# Editing a nanobody against a LuxR family regulator

The target is a putative LuxR family transcriptional regulator from Streptomyces.

Target sequence: MGALTDTEHIVAGHVASGHSNPEIAARMYISRRTVGSHVSNILQKLGMTSRVELAAEVIRRRGLDEPPPPD

Starting nanobody, numbered sequentially along the chain: EVQLVESGGGLVQPGRSLTLSCAASGFSFVYKDVGWYRQAPGKQRELVAAIILVDLNYADSVKGRFTISRDNAKNSIYLQMNSLRPEDTALYYCAKWYYRSDGRYTESTVQYWGQGTQVTVSS

The two are predicted to dock like this:
Amino acid sequence: MGALTDTEHIVAGHVASGHSNPEIAARMYISRRTVGSHVSNILQKLGMTSRVELAAEVIRRRGLDEPPPPD
Amino acid sequence: EVQLVESGGGLVQPGRSLTLSCAASGFSFVYKDVGWYRQAPGKQRELVAAIILVDLNYADSVKGRFTISRDNAKNSIYLQMNSLRPEDTALYYCAKWYYRSDGRYTESTVQYWGQGTQVTVSS
């Protein structure tokens, strides 16, 4: 991940959890406009165009420490 | 090279507060599933608190008294323990779980453990 701020990491985690901007705003005690700005900035920093792409990247990062091998 | 290092344990009187810290090296806590276990003498180790992505979870016995938090800049998690009771006496362990899509967060799915820090609540 590029240079996301701590707040941007938290917002990205909420997006991956399926939370809407109003829900994120309520949980983080910030305005919906501020959440929208964070999501926009995150997408721009990561070169992504959608919340779905962002959620997938967070999930990928959660899996980096890794798996037992499949079989 | 991966380490979880707990600190902040000690001997305190009932009703007092302590803050435990756990610093990670060799990996980042960001987006990871992390928490605290404790083991009292003669008892099985039990989950105390967890951060599962962005969701906070607590054992019933500590709800309203303990608060877990994460500071990504310091690559650390904390356990704020207020209104301590003698039954909170235990060795407290920092833990990081493997990521699992099935959502299973049991002791057997812990990937990394800290060494533990002792908390003793005694008059």

All complexes here are computer models, so both structures and binding outcomes are predicted rather than measured.

## CDR1 and CDR2 against the target's helices

What happens with Y31E and Q111R, when the binder's Tyr31 touches target His9, Ala12, Val58, Arg61 and Arg62, and its Gln111 has no lasting partner? The pair scores below the starting design, which remains the current lead. The variant cannot be placed reliably on the target. Losing a well-packed ring is a plausible cause, though this trial does not separate the edits.

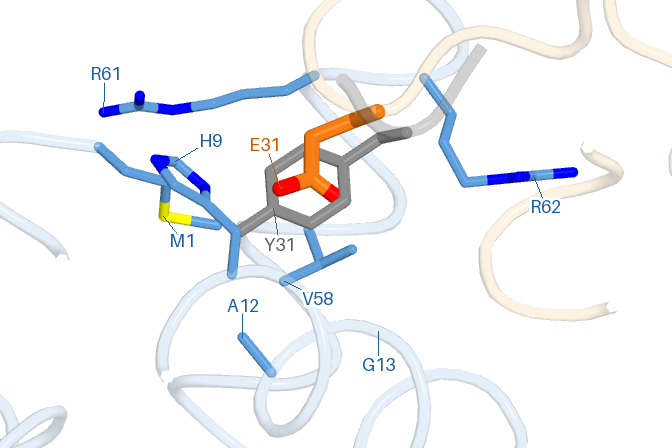
Y31E near target His9, Val58, Arg61 and Arg62, with the old side chain gray, the new one orange and target residues blue. Here and below, any dashes link polar atoms that lie close in one sampled model; the discussion ignores those that don't recur across predictions.

The binder's Val54 rests against target Gly13 and His14, so how does V54N fare? It is expected to hurt and is dropped. The model settles on no trustworthy arrangement, leaving no new contacts to explain the result.

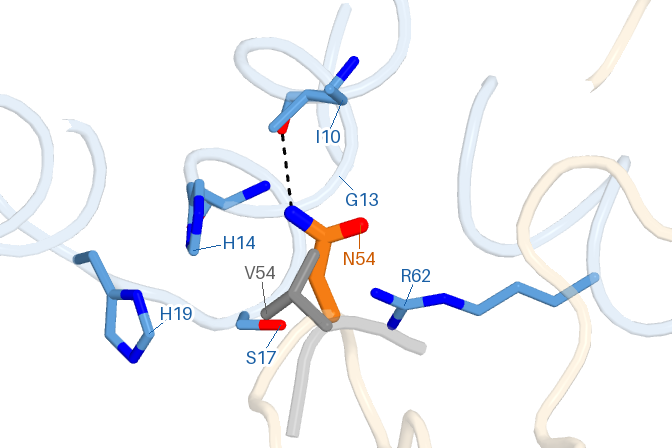
V54N beside target Ile10, Gly13 and His14.

What about V54L at that spot, together with D33Y, where the binder's Asp33 forms a salt bridge to target Arg62? The calculation strongly disfavors the pair, and the current lead stands. The binding geometry becomes uncertain. Tyrosine gives up the negative charge and leucine may crowd the helix, so either could be responsible.

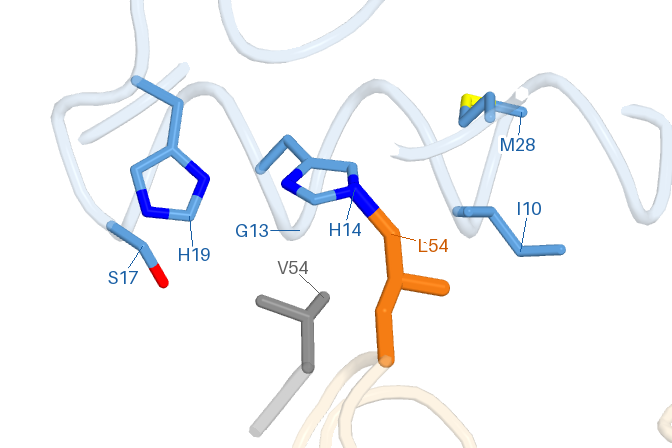
V54L among target Gly13, His14 and Ser17.

## CDR3 and the target's C-terminal region

Does Y98R matter, given that the binder's Tyr98 only grazes target Glu66? The variant scores about level with the current lead and is not kept. Arg98 also just brushes Glu66, while the binder's Tyr31 and Lys32 adjust around target Arg62. Opposite charges can be neighbors without forming a salt bridge.

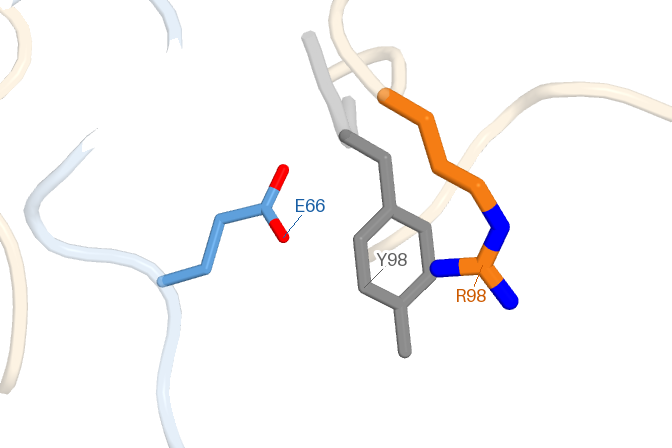
Y98R with target Glu66.

Next door, the binder's Tyr99 leans on target Arg62, so what does Y99V do? It is expected to enhance affinity and joins the current lead. Val99 meets both Arg62 and Glu66, the binder's Tyr31 gains packing against Arg62, and its Lys32 forms a salt bridge to Glu66. A smaller side chain may let CDR1 settle closer.

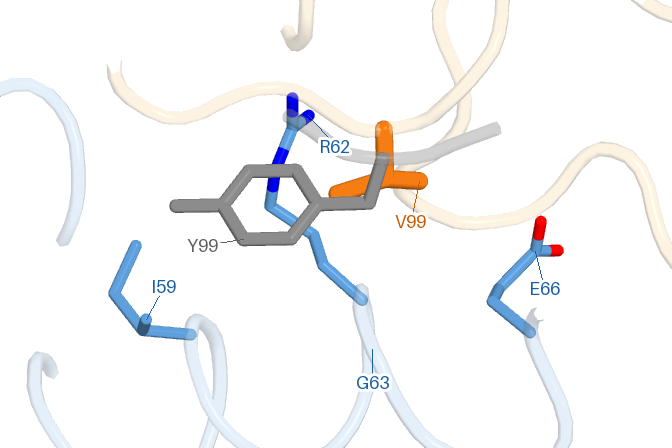
Y99V near target Arg62, Gly63 and Glu66.

## Around target Gly13 and Arg62

How do D33K and L53P fare, when the binder's Asp33 pairs with target Arg62 and its Leu53 touches Gly13 and Arg62? They score far below the current lead and are discarded. No dependable complex emerges. Lysine may repel the arginine and proline may distort CDR2, but their shares of the loss are unknown.

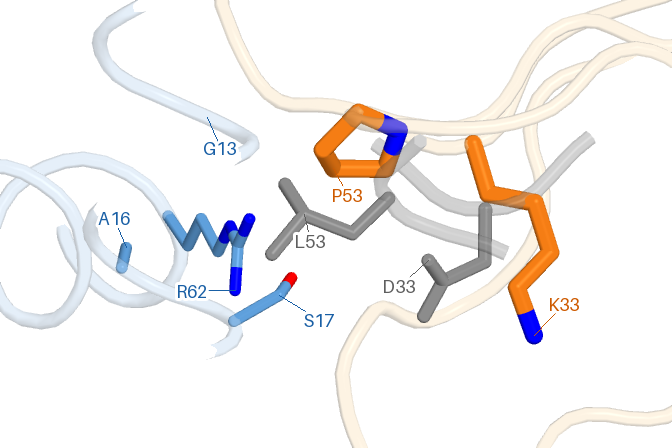
L53P and D33K with target Gly13, Ala16, Ser17 and Arg62.

What if L53Q and V54N put amides in place of the binder's Leu53 and Val54, which together cover target Gly13, His14 and Arg62? The combination is expected to reduce affinity and is left behind. Yet Gln53 makes a backbone hydrogen bond to target Ser17, and Asn54 bonds to His14 and the backbone of Ile10. These bonds may not repay the cost of stripping water from the amides.

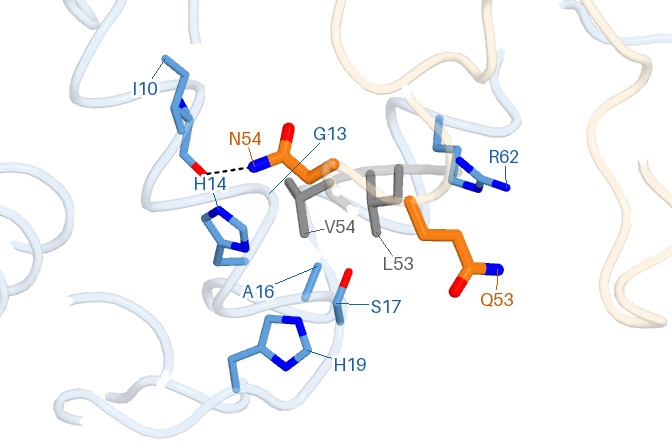
V54N and L53Q near target Ile10, Gly13, His14 and Ser17.

The binder's Tyr31 now lies against target His9, Val58, Arg61 and Arg62, while its Arg100 skims Arg62, Pro69 and Pro70. What follows from Y31W with R100N? The pair is favored by the calculation, and both edits are carried forward. Trp31 spans target Leu4, His9, Ala12, Val58 and Arg61 and hydrogen-bonds to the His9 backbone, whereas Asn100 stays peripheral. The binder's Leu53 shifts to target Ala16, its Asp55 bonds to His19, and its Gln111 meets Pro67. The broader ring may fill the site more fully, although neither edit is tested alone.

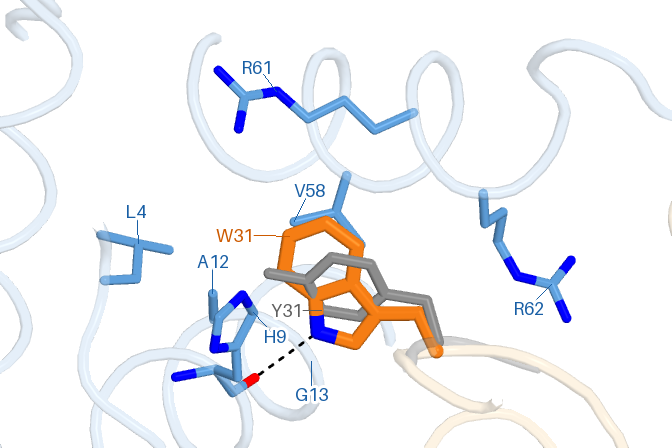
Y31W among target Leu4, His9, Ala12, Val58 and Arg61.

## The CDR3 rim and the contacts with target His14 and Glu66

The binder's Ser101 has no persistent contact with the target, so does S101E change anything? It scores below the current lead and is set aside. Glu101 finds no partner either, while the binder's Leu53 regains target Gly13 and its Lys32 loses packing against Glu66. Repulsion from the target's acidic tail is conceivable, but no direct contact explains the result.

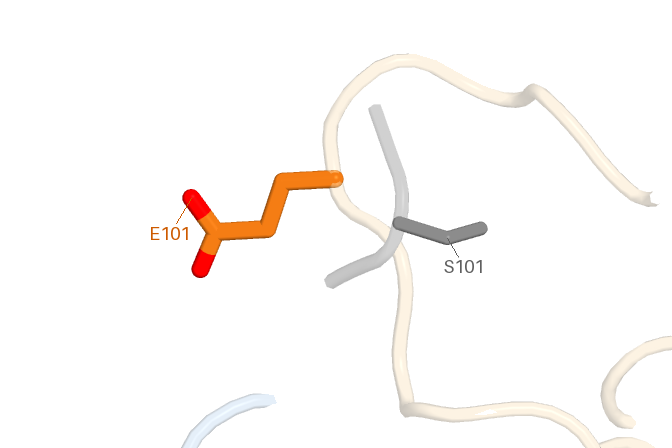
S101E, with the old binder laid onto the new pose and no target residue close enough to draw.

What comes of pairing S101V at that site with V54R, where the binder's valine still sits on target Gly13 and His14? This is expected to hurt greatly, and neither edit is kept. Arg54 retains only His14, the binder's Asp55 loses its salt bridge to target Arg27, and its Gln111 leaves Pro67. A long cation may fit poorly and disturb the nearby charge pair, though Val101 could contribute.

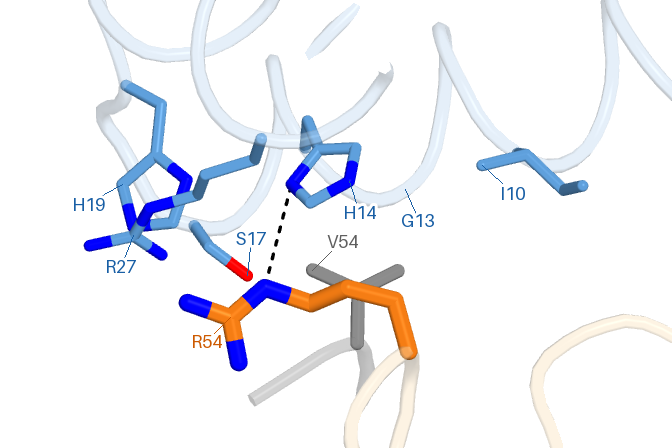
V54R near target Gly13, His14, His19 and Arg27.

What does K32G do, given that the binder's Lys32 lies along target Glu66? The calculation heavily disfavors it, so lysine stays. Gly32 scarcely reaches target Arg62 and misses Glu66, although the binder's Leu53 picks up Gly13 and Arg62. The loss of reach and positive charge probably matters, and glycine may also loosen CDR1.

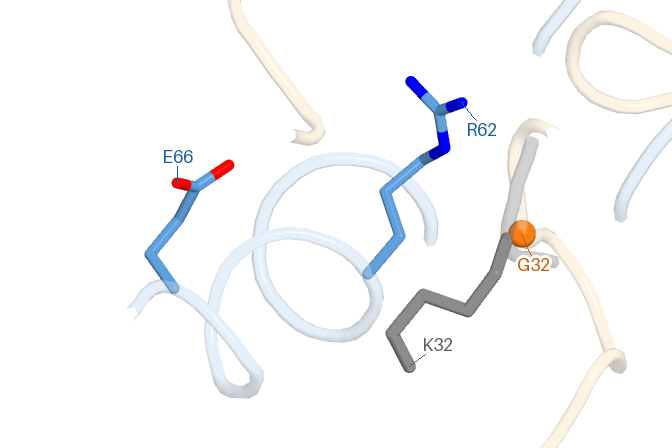
K32G with target Arg62 and Glu66.

How does V54S fare, again replacing the binder's valine over target Gly13 and His14? It is expected to help and enters the current lead. Ser54 keeps both contacts, adds packing against target Ile10 and hydrogen-bonds to its backbone. The binder's Lys32 and Leu53 also close on target Arg62, and its Asp55 on His19. Asparagine can make the same backbone bond, yet both designs carrying it are disfavored, so serine's advantage probably lies in offering it from a smaller side chain.

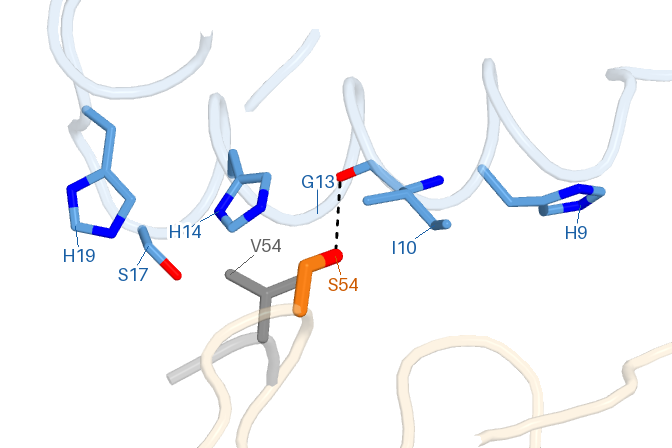
V54S beside target Ile10, Gly13 and His14.

## Along CDR1

The binder's Val30 now makes only glancing contact with target His9, so what does V30I bring? The prediction is essentially unchanged, and valine is retained. Ile30 touches His9 just as lightly, suggesting that the extra carbon finds nothing to fill.

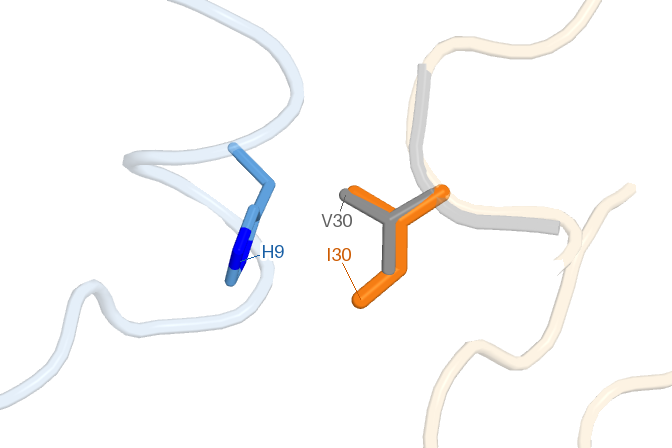
V30I with target His9.

What happens when D33E lengthens the binder's acid that pairs with target Arg62? The edit is expected to reduce affinity and is not adopted. Glu33 preserves the salt bridge, but the binder's Gln111 loses target Pro67. The longer side chain may hold the charge pair at the price of a shifted fit elsewhere.

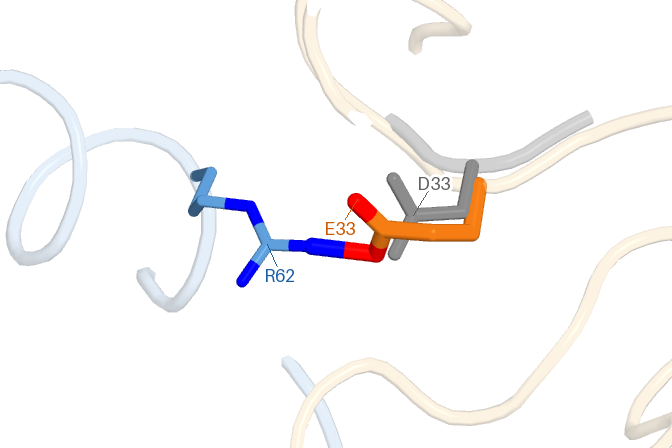
D33E with target Arg62.

And W31L, where the binder's tryptophan covers target Leu4, His9, Ala12, Val58 and Arg61? It scores below the current lead, so tryptophan remains. Leu31 keeps the backbone hydrogen bond to target Arg62, but rests only on His9 and Val58 and loses the bond to the His9 backbone. Hydrophobic character alone seems insufficient here without the breadth of a ring.

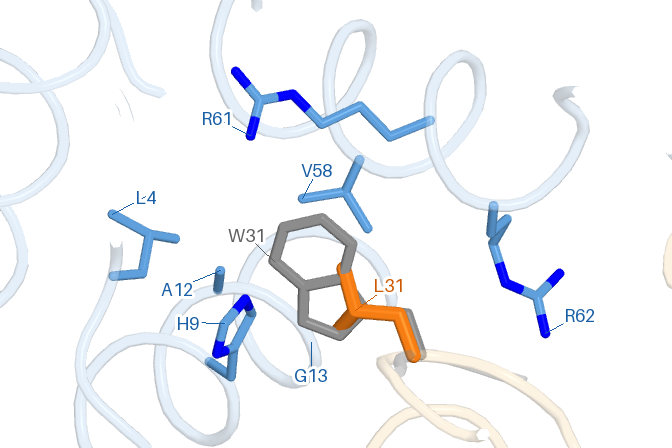
W31L among target Leu4, His9, Ala12, Val58 and Arg61.

The binder's Lys32 now touches target Arg62 and forms a salt bridge with Glu66, so what is the effect of K32Y? It is strongly disfavored by the calculation, and the current lead is unchanged. The variant's placement is too uncertain to read contacts from. Both tyrosine and glycine remove the positive charge, which suggests that the pairing with Glu66 is important.

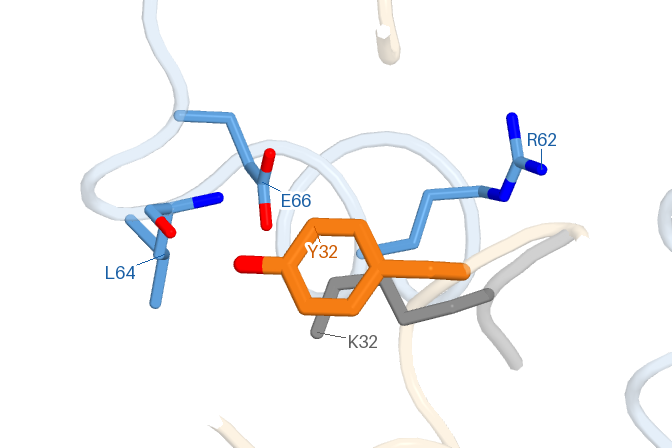
K32Y, with the variant laid onto the earlier design's pose near target Arg62, Leu64 and Glu66.

## The interface as a whole

The best design overall carries Y31W, V54S, Y99V and R100N. It scores far above the start, and its interface is modeled with confidence.

Final sequence: EVQLVESGGGLVQPGRSLTLSCAASGFSFVWKDVGWYRQAPGKQRELVAAIILSDLNYADSVKGRFTISRDNAKNSIYLQMNSLRPEDTALYYCAKWYVNSDGRYTESTVQYWGQGTQVTVSS

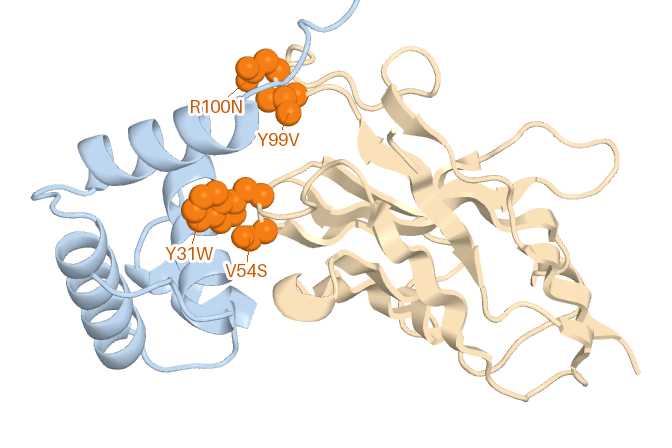
The final complex, with the target pale blue, the binder pale orange and side chains that differ from the start as orange spheres.

What, then, does this target want? In the binder's CDR1, the predictions favor a broad aromatic at 31 against target His9, Val58 and Arg61, a lysine at 32 for Glu66, and a short acid at 33 for Arg62. In CDR2, they favor a small hydrogen-bond donor at 54 against target Ile10, Gly13 and His14. Flanking it, the binder keeps Leu53, never edited alone, and Asp55, never edited at all, which engages target His19 and Arg27.

In CDR3, compact valine is favored over tyrosine at 99, while the binder's Lys96, Tyr98 and Gln111 meet the target's tail from Glu66 to Pro70. The predictions argue against giving up the ring at 31, removing the charge at 32, lengthening the acid at 33 or adding an acid at 101. On evidence mostly from paired edits, they also discourage larger side chains at 54 and the loss of negative charge at 33.